# Shaping a minibinder against an SMI1/KNR4 family protein

Our target is an SMI1/KNR4 family protein from Burkholderiales: MRARPILEHCAVPSEREVHTLEEAAGCSLPSDMRAWLAIVGFCNVDDDLSFRPEWFRRIDQGQLKGALLFAQDTLGNFYGHVPADGSIVFFSRAEPAFAVLASSFRDFLECLESRQFKVMEWVESLTLAPYDWQAD

Our starting point is a helical minibinder of 86 residues: SSREELLAMSEEAFRDFYARLNANLKREYRRFIREGGSRRRRREVRALLREIFALYDHGLRNPGERREAVREIIRKGEEFLRVARA

Structure prediction before any mutation:
């Protein structure tokens, strides 16, 4: 049996699609994220992490208000970019809880690659902080 | 205002229900992945989990539909367990 490709259903967005997405989100994409989308596109990573246009919206309440969500995993957790410092966060709306994953989108991708794209194993290893809905 | 509005499940109760269920789903999904389920079973399990999340999001936005969302979430959670443990 052949090994499953790590990246599936890749769709590179057009310039118009990126503009539409930025207008809907109310912010510009980080340059490293825009570069990655131009090469790889929206895709599923290891069948557990989904990069899709519909995730691109900003957190509207609490401690991470304003962060740009860009991906979701199988358990409904979100992954976001914090504009103030460029960091990448894990956000579990259901617990609720969060953790910092990386210092930039580029660093996030490098960490993910070094972990063989096993995002669920990476997240399982994190120490999560409780999410404060009232901090904004 | 209607009797149904007065009987609507509170947001706090709905979030508490889902947090407890989500803990169980996470534990069972981790076990399923460690056991190396087939590509077909993994796809089916993941589809069920995505449907459960969508129902939760819907209930957060629609107070009058929370009880129905709970029933649907429980039903899909049971189906998830059946497929994950098969």
């Amino acid at each position: 049996m052949r090994a499953r490709p790590i990246l599936e259903h890749c769709a590179v967005p057009s310039e118009r699609e990126v503009h539409t997405l930025e207008e809907a989100a109310g912010c510009s994409l980080p340059s490293d994220m825009r570069a990655w989308l131009a090469i790889v596109g929206f895709c599923n990573v290891d069948d557990d992490l989904s990069f899709r246009p519909e995730w691109f919206r900003r957190i509207d309440q609490g401690q991470l208000k304003g962060a740009l969500l860009f991906a979701q995993d199988t358990l409904g957790n979100f992954y976001g970019h914090v504009p103030a410092d460029g960091s990448i966060v894990f956000f579990s709306r259901a617990e609720p809880a969060f953790a910092v994953l990386a210092s930039s989108f580029r660093d996030f991708l490098e960490c993910l690659e070094s972990r063989q794209f096993k995002v669920m194993e990476w997240v399982e290893s994190l120490t999560l902080a409780p999410y404060d809905w009232q901090a904004d | 205002s209607s009797r149904e509005e007065l009987l609507a499940m509170s947001e706090e109760a709905f979030r508490d229900f889902y947090a407890r269920l989500n803990a169980n789903l996470k534990r069972e999904y981790r076990r399923f992945i460690r056991e190396g389920g087939s590509r077909r079973r993994r796809r089916e399990v993941r589809a069920l989990l995505r449907e459960i999340f969508a129902l939760y999001d819907h209930g957060l936005r629609n107070p009058g539909e929370r009880r129905e969302a709970v029933r649907e979430i429980i039903r899909k959670g049971e189906e998830f367990l059946r497929v994950a443990r098969a």

The site has an uncharged middle, formed by target residues T74, L75 and G76. Around it, the target offers the acidic pair D47 and D48, a helix bearing M120, E121 and E124, and a loop bearing R93, A94 and E95. The binder meets this surface with its second and third helices.

Every structure here is predicted, and every effect comes from a computed assessment of that structure's interface, with nothing measured. Each design makes one or more swaps in the running best.

## The middle of the site and its acidic edge

We begin in the binder's third helix with L to A at position 49, which is predicted to weaken binding. The leucine rests against target T74, and with alanine the binder cannot be placed on the target with any confidence. Lost hydrophobic bulk is a plausible cause, but we have no reliable structure to check. We keep the starting design.

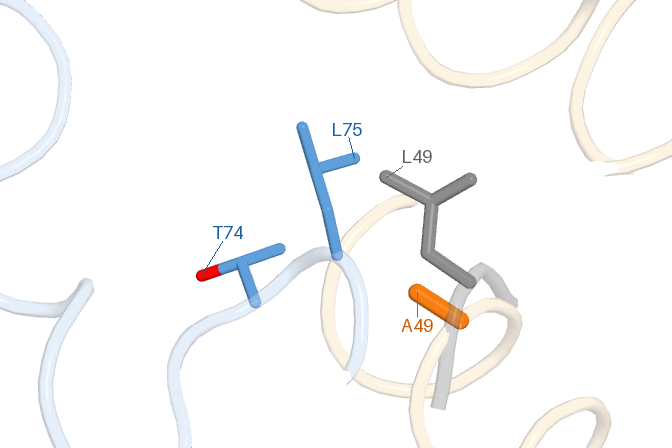
L to A at binder position 49 near target T74 and L75, with the old side chain in gray, the new one in orange and target residues in blue. Only one of the repeated predictions is pictured each time, with dashes for its possible hydrogen bonds; only those that persist from model to model count as bonds in the text.

The next design combines R to K at position 30, R to L at position 42 and R to H at position 46. Together they are predicted to impair binding. In the second helix, K30 forms a salt bridge with target E124, while in the third, L42 only grazes target D47. Binder R46 pairs with both D47 and D48 on the target, whereas histidine hydrogen bonds to D47 and makes neither salt bridge. Binder Y29 also loses its hydrogen bond to D48. A mostly neutral histidine may suit this acidic patch poorly, though we cannot separate the swaps, and none is kept.

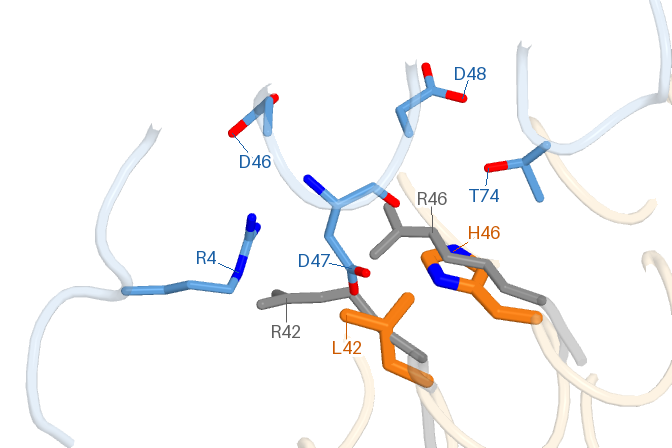
R to H at position 46 and R to L at position 42, with target R4, D46, D47, D48 and T74.

## The rim near target D48 and E121

Now take E to K at position 35, late in the second helix. This swap is predicted to improve binding. Neither side chain holds a steady contact with the target. Binder L49 gains packing against target L75, but the contacts do not tell us why. K35 enters the running best.

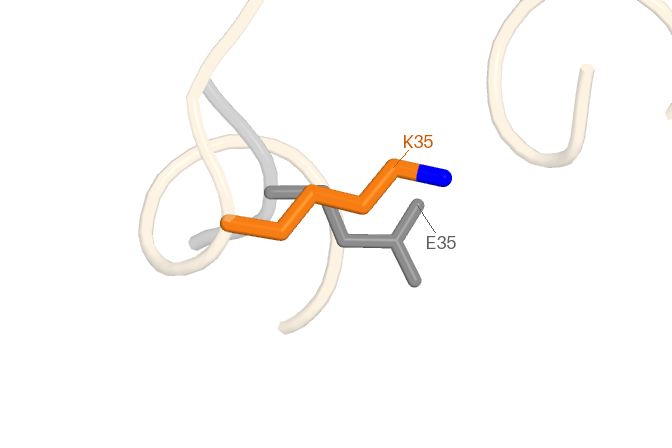
E to K at position 35, with no target residue close enough to draw.

From there, K to R at position 35, R to Q at position 41 and K to H at position 76 are predicted to weaken binding greatly. These binder positions lie in the second, third and fourth helices, and none engages the target before or after. Binder R42 does come near target R4, bringing two positive charges together, but that hardly accounts for so large a loss. The running best stands.

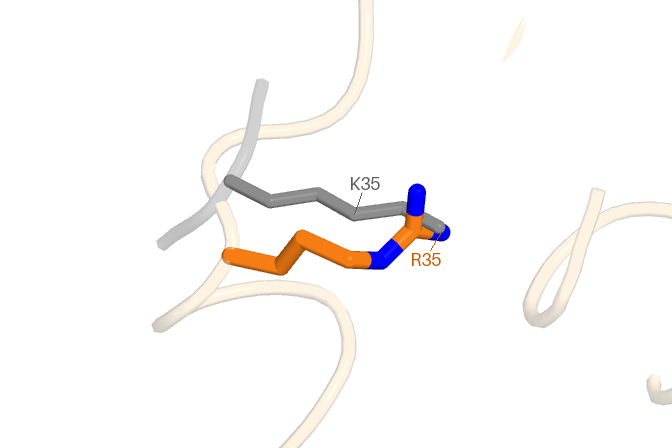
K to R at position 35, with no target residue within drawing range.

With I to K at position 33, the design is predicted to strengthen binding. The isoleucine, in the second helix, has no steady partner. Lysine reaches both D48 and E121 on the target, and its salt bridges to these two acids are the likely source of the gain. Binder R50 also picks up a hydrogen bond to the target's D48 backbone and packing against T74. We carry K33 forward.

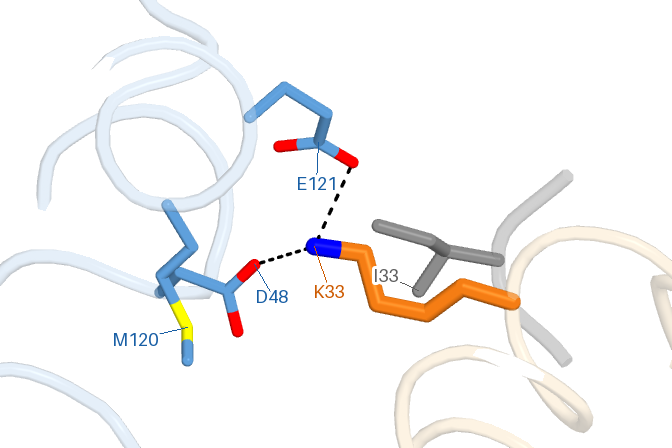
I to K at position 33, beside target D48, M120 and E121.

In the third helix, R to D at position 43 is predicted to impair binding. Neither residue makes a lasting target contact, yet binder K33 loses its bridge to target E121, and binder R61 approaches the like charge of target R57. Perhaps added negative charge is unwelcome near an acidic site, although the evidence is indirect. R43 stays.

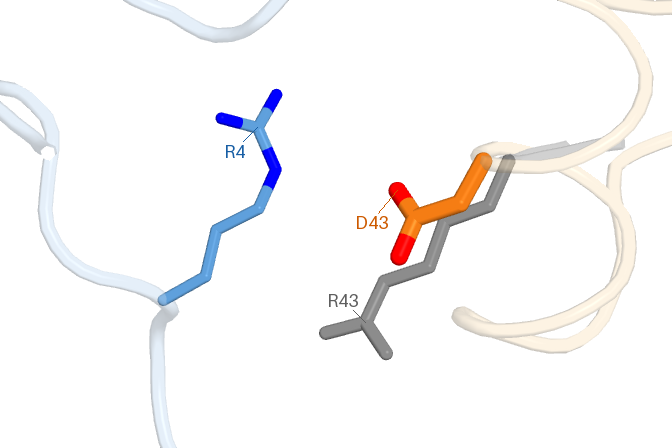
R to D at position 43, shown with target R4.

## Around target T74 and L75

This design makes three swaps: L to K at position 25, R to W at position 43 and D to E at position 57. It is predicted to weaken binding sharply. In the second helix, K25 hydrogen bonds to the backbone of target L75, a residue the leucine only brushes, while W43 finds no partner. In the third helix, binder D57 has a salt bridge with target R93 that the longer glutamate fails to keep. Binder Y29 also loses target M120, and binder K33 loses target E121. These losses may outweigh the new polar contacts, and we discard all three swaps.

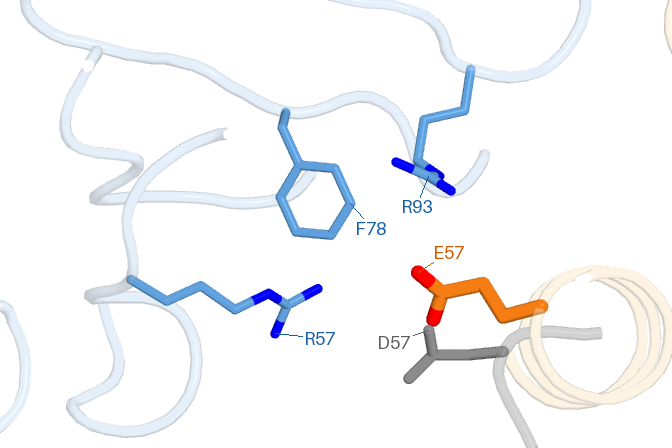
D to E at binder position 57, with target R57, F78 and R93.

What about L to I at position 49? The swap is predicted to impair binding severely. Both isomers lie against target T74 and L75, and the visible loss is elsewhere, between binder Y29 and target M120. Isoleucine branches closer to the backbone and favors helices less, so it may disturb how the binder sits. Taken with the alanine result, this suggests that both the size and the shape of leucine matter, and it stays.

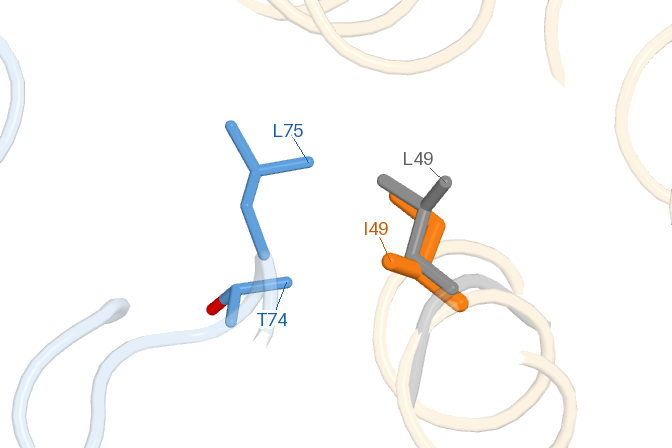
L to I at position 49, next to target T74 and L75.

Pairing R to F at position 30 with R to K at position 46 is predicted to strengthen binding. Binder R30 contacts only target E124. Phenylalanine gives up that salt bridge but spreads across M120, E121 and E124, plausibly covering the nonpolar parts of the target helix. K46 keeps the salt bridge to target D47 and adds a hydrogen bond to its backbone, while letting go of D48. Meanwhile, binder K26 switches from target E95 to E124. Both swaps join the running best, and they share the credit.

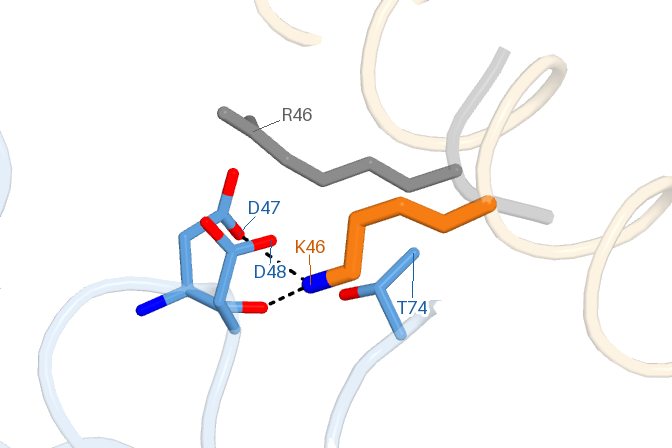
R to K at position 46, with target D47, D48 and T74.

## The target's L75 backbone and A94 loop

Next come N to H at position 22, E to D at position 28 and R to Q at position 50, which together are predicted to improve binding. In the second helix, N22 barely reaches the target, whereas histidine hydrogen bonds to the backbone of target L75 and leans on A94. Binder D28, like the glutamate before it, has no steady contact. In the third helix, Q50 hydrogen bonds to target Q72, where the arginine by now has no stable partner. The new hydrogen bonds are a reasonable explanation, though neither is tested alone. We keep all three swaps.

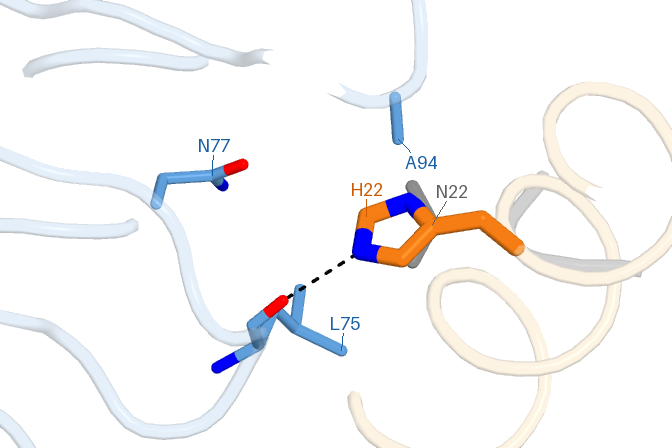
N to H at position 22, near target L75, N77 and A94.

Changing L to V at position 25 is predicted to leave binding about the same. Either side chain only skims target L75, so there seems to be little packing to lose. The running best retains leucine.

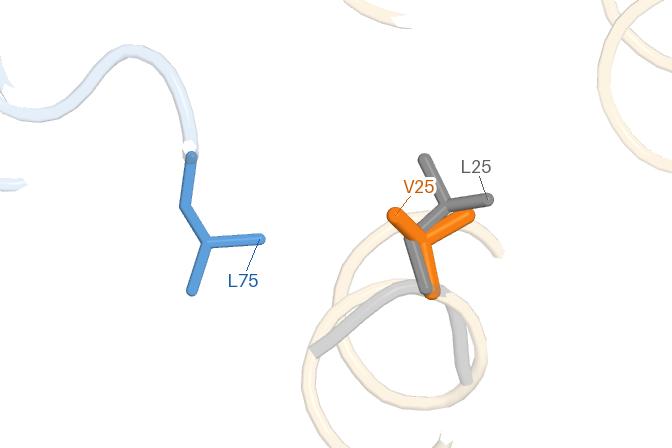
L to V at position 25, beside target L75.

A design with H to R at position 22 and F to M at position 53 is predicted to weaken binding. Arginine preserves the histidine's contacts, adding hydrogen bonds to target N77 and S92 and a salt bridge to E95. In the third helix, however, F53 covers target T74, L75 and G76, and methionine misses T74. Binder R15, Y29 and Q50 also lose contacts with target W133, L75 and Q72, respectively. Extra polar bonds at the edge apparently fail to repay a looser fit elsewhere. Neither swap is kept.

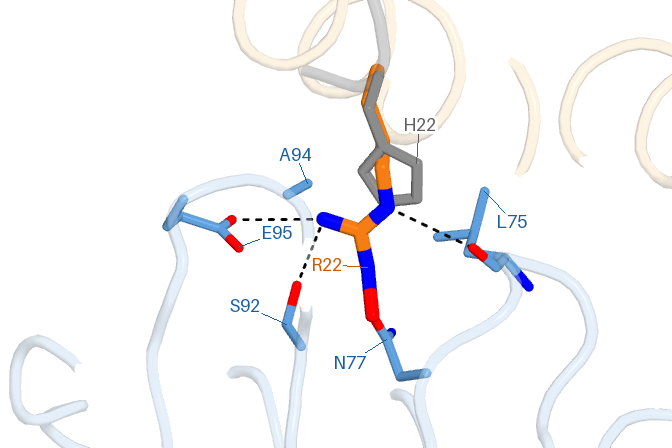
H to R at position 22, with target L75, N77, S92, A94 and E95.

## The target helix from M120 to E124

Consider Y to F at position 18, K to E at position 26 and K to R at position 46. This combination is predicted to impair binding heavily. F18, in the second helix, still touches target A94. R46 still pairs with target D47, though without the backbone hydrogen bond. The charge reversal at position 26 removes a salt bridge to target E124, and binder Y29, F30 and K33 all lose contacts along that same target helix. The reversal is therefore our main suspect, without being isolated. The running best is unchanged.

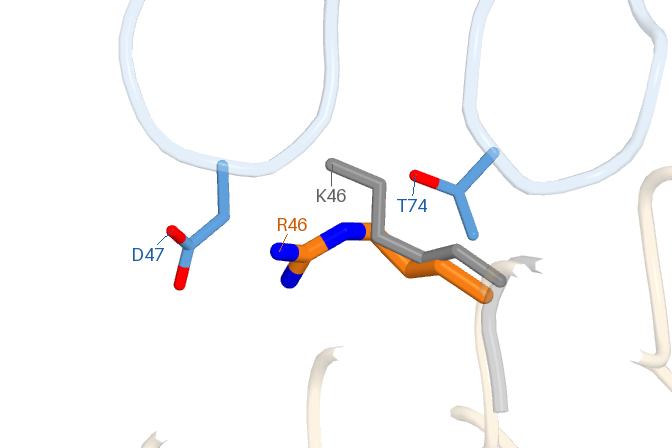
K to R at position 46, alongside target D47 and T74.

Restoring two starting residues, F to R at position 30 and Q to R at position 50, is predicted to weaken binding. R30 regains its salt bridge with target E124 but leaves M120 and E121, and R50 lacks the hydrogen bond to target Q72. Binder K26 and K33 also lose their bridges to the target helix. Arginine may simply compete with K26 for the same acid. We hold on to F30 and Q50.

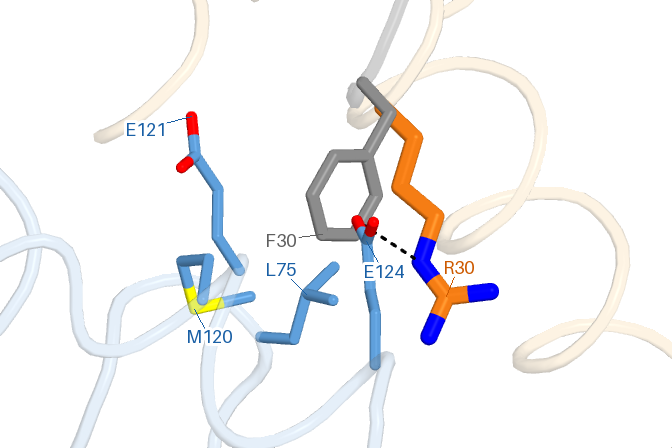
F to R at position 30, with target L75, M120, E121 and E124.

## The binder's outer surface and its tyrosines

Swapping E to R at position 12 and E to R at position 51 is predicted to make little difference to binding. These positions, in the second and third helices, have no steady target contact with either charge. Positive charge alone does not appear to be enough, and the glutamates remain.

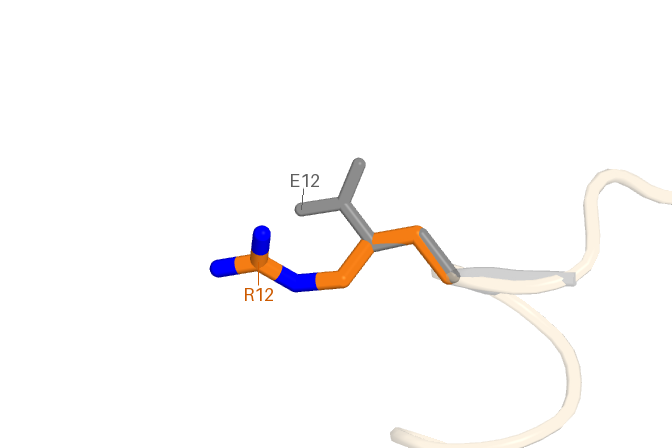
E to R at position 12, with no target residue near enough to show.

For Y to F at position 29, predicted binding is essentially unchanged. Removing the hydroxyl costs the hydrogen bond to target D48, but the ring still sits against T74, L75 and M120. We can infer that the ring does most of the work here. The running best keeps its tyrosine.

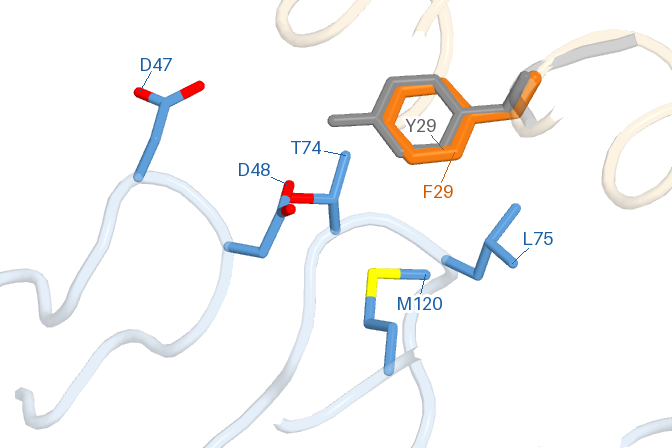
Y to F at position 29, among target D47, D48, T74, L75 and M120.

Together, Y to F at position 18, A to R at position 19 and R to A at position 39 are predicted to hold binding about level. F18 maintains the contact with target A94, and R19 settles against A94 and E95, which alanine scarcely reaches. In the third helix, A39 gives up a salt bridge to target E8, while binder Q50 and F53 lose target Q72 and T74. Gains and losses may cancel, or each may be small. These swaps are not adopted.

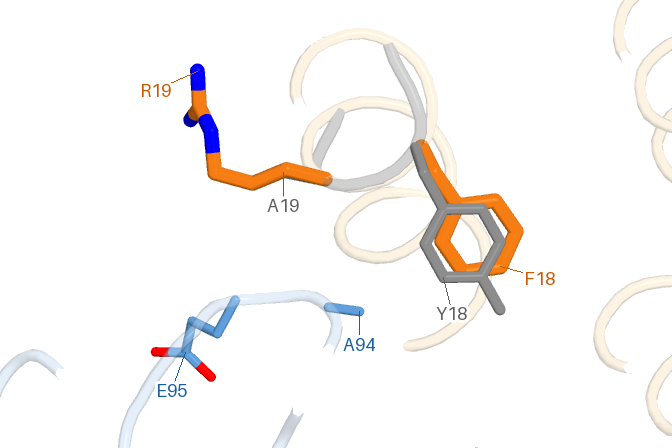
A to R at position 19 and Y to F at position 18, with target A94 and E95.

## The whole interface

The best design overall carries H22, D28, F30, K33, K35, K46 and Q50, and is predicted to bind far more strongly than the start.

Here is its sequence: SSREELLAMSEEAFRDFYARLHANLKRDYFRFKRKGGSRRRRREVKALLQEIFALYDHGLRNPGERREAVREIIRKGEEFLRVARA

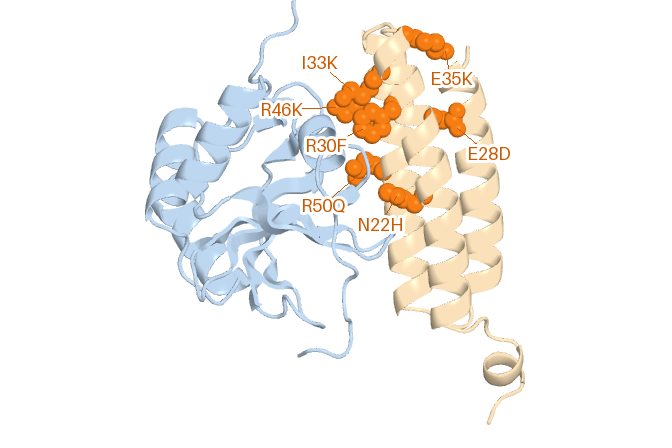
The final complex, with the target in pale blue, the binder in pale orange and side chains that differ from the start as orange spheres.

So what does this target want? In the middle, the predictions favor aromatic rings at binder positions 29, 30 and 53, covering target T74 to G76 and the M120 helix. They also favor leucine at position 49, even though its direct contacts fade in the final model.

Around that core, they favor charges with specific partners: binder K26 with target E124, K33 with target D48 and E121, K46 with target D47, and D57 with target R93. Binder H22 and Q50 supply hydrogen bonds to the target's L75 backbone and Q72. Of these, only K33 is tested alone. Lysine is also preferred to glutamate at binder position 35, for reasons the contacts leave open.

The predictions argue against alanine or isoleucine at position 49 and aspartate at 43. More tentatively, since the swaps come in groups, they argue against an acid at 26, histidine at 46, methionine at 53 and glutamate at 57. Overall, they favor a binder that keeps its aromatic packing intact and places each positive charge within reach of a target acid.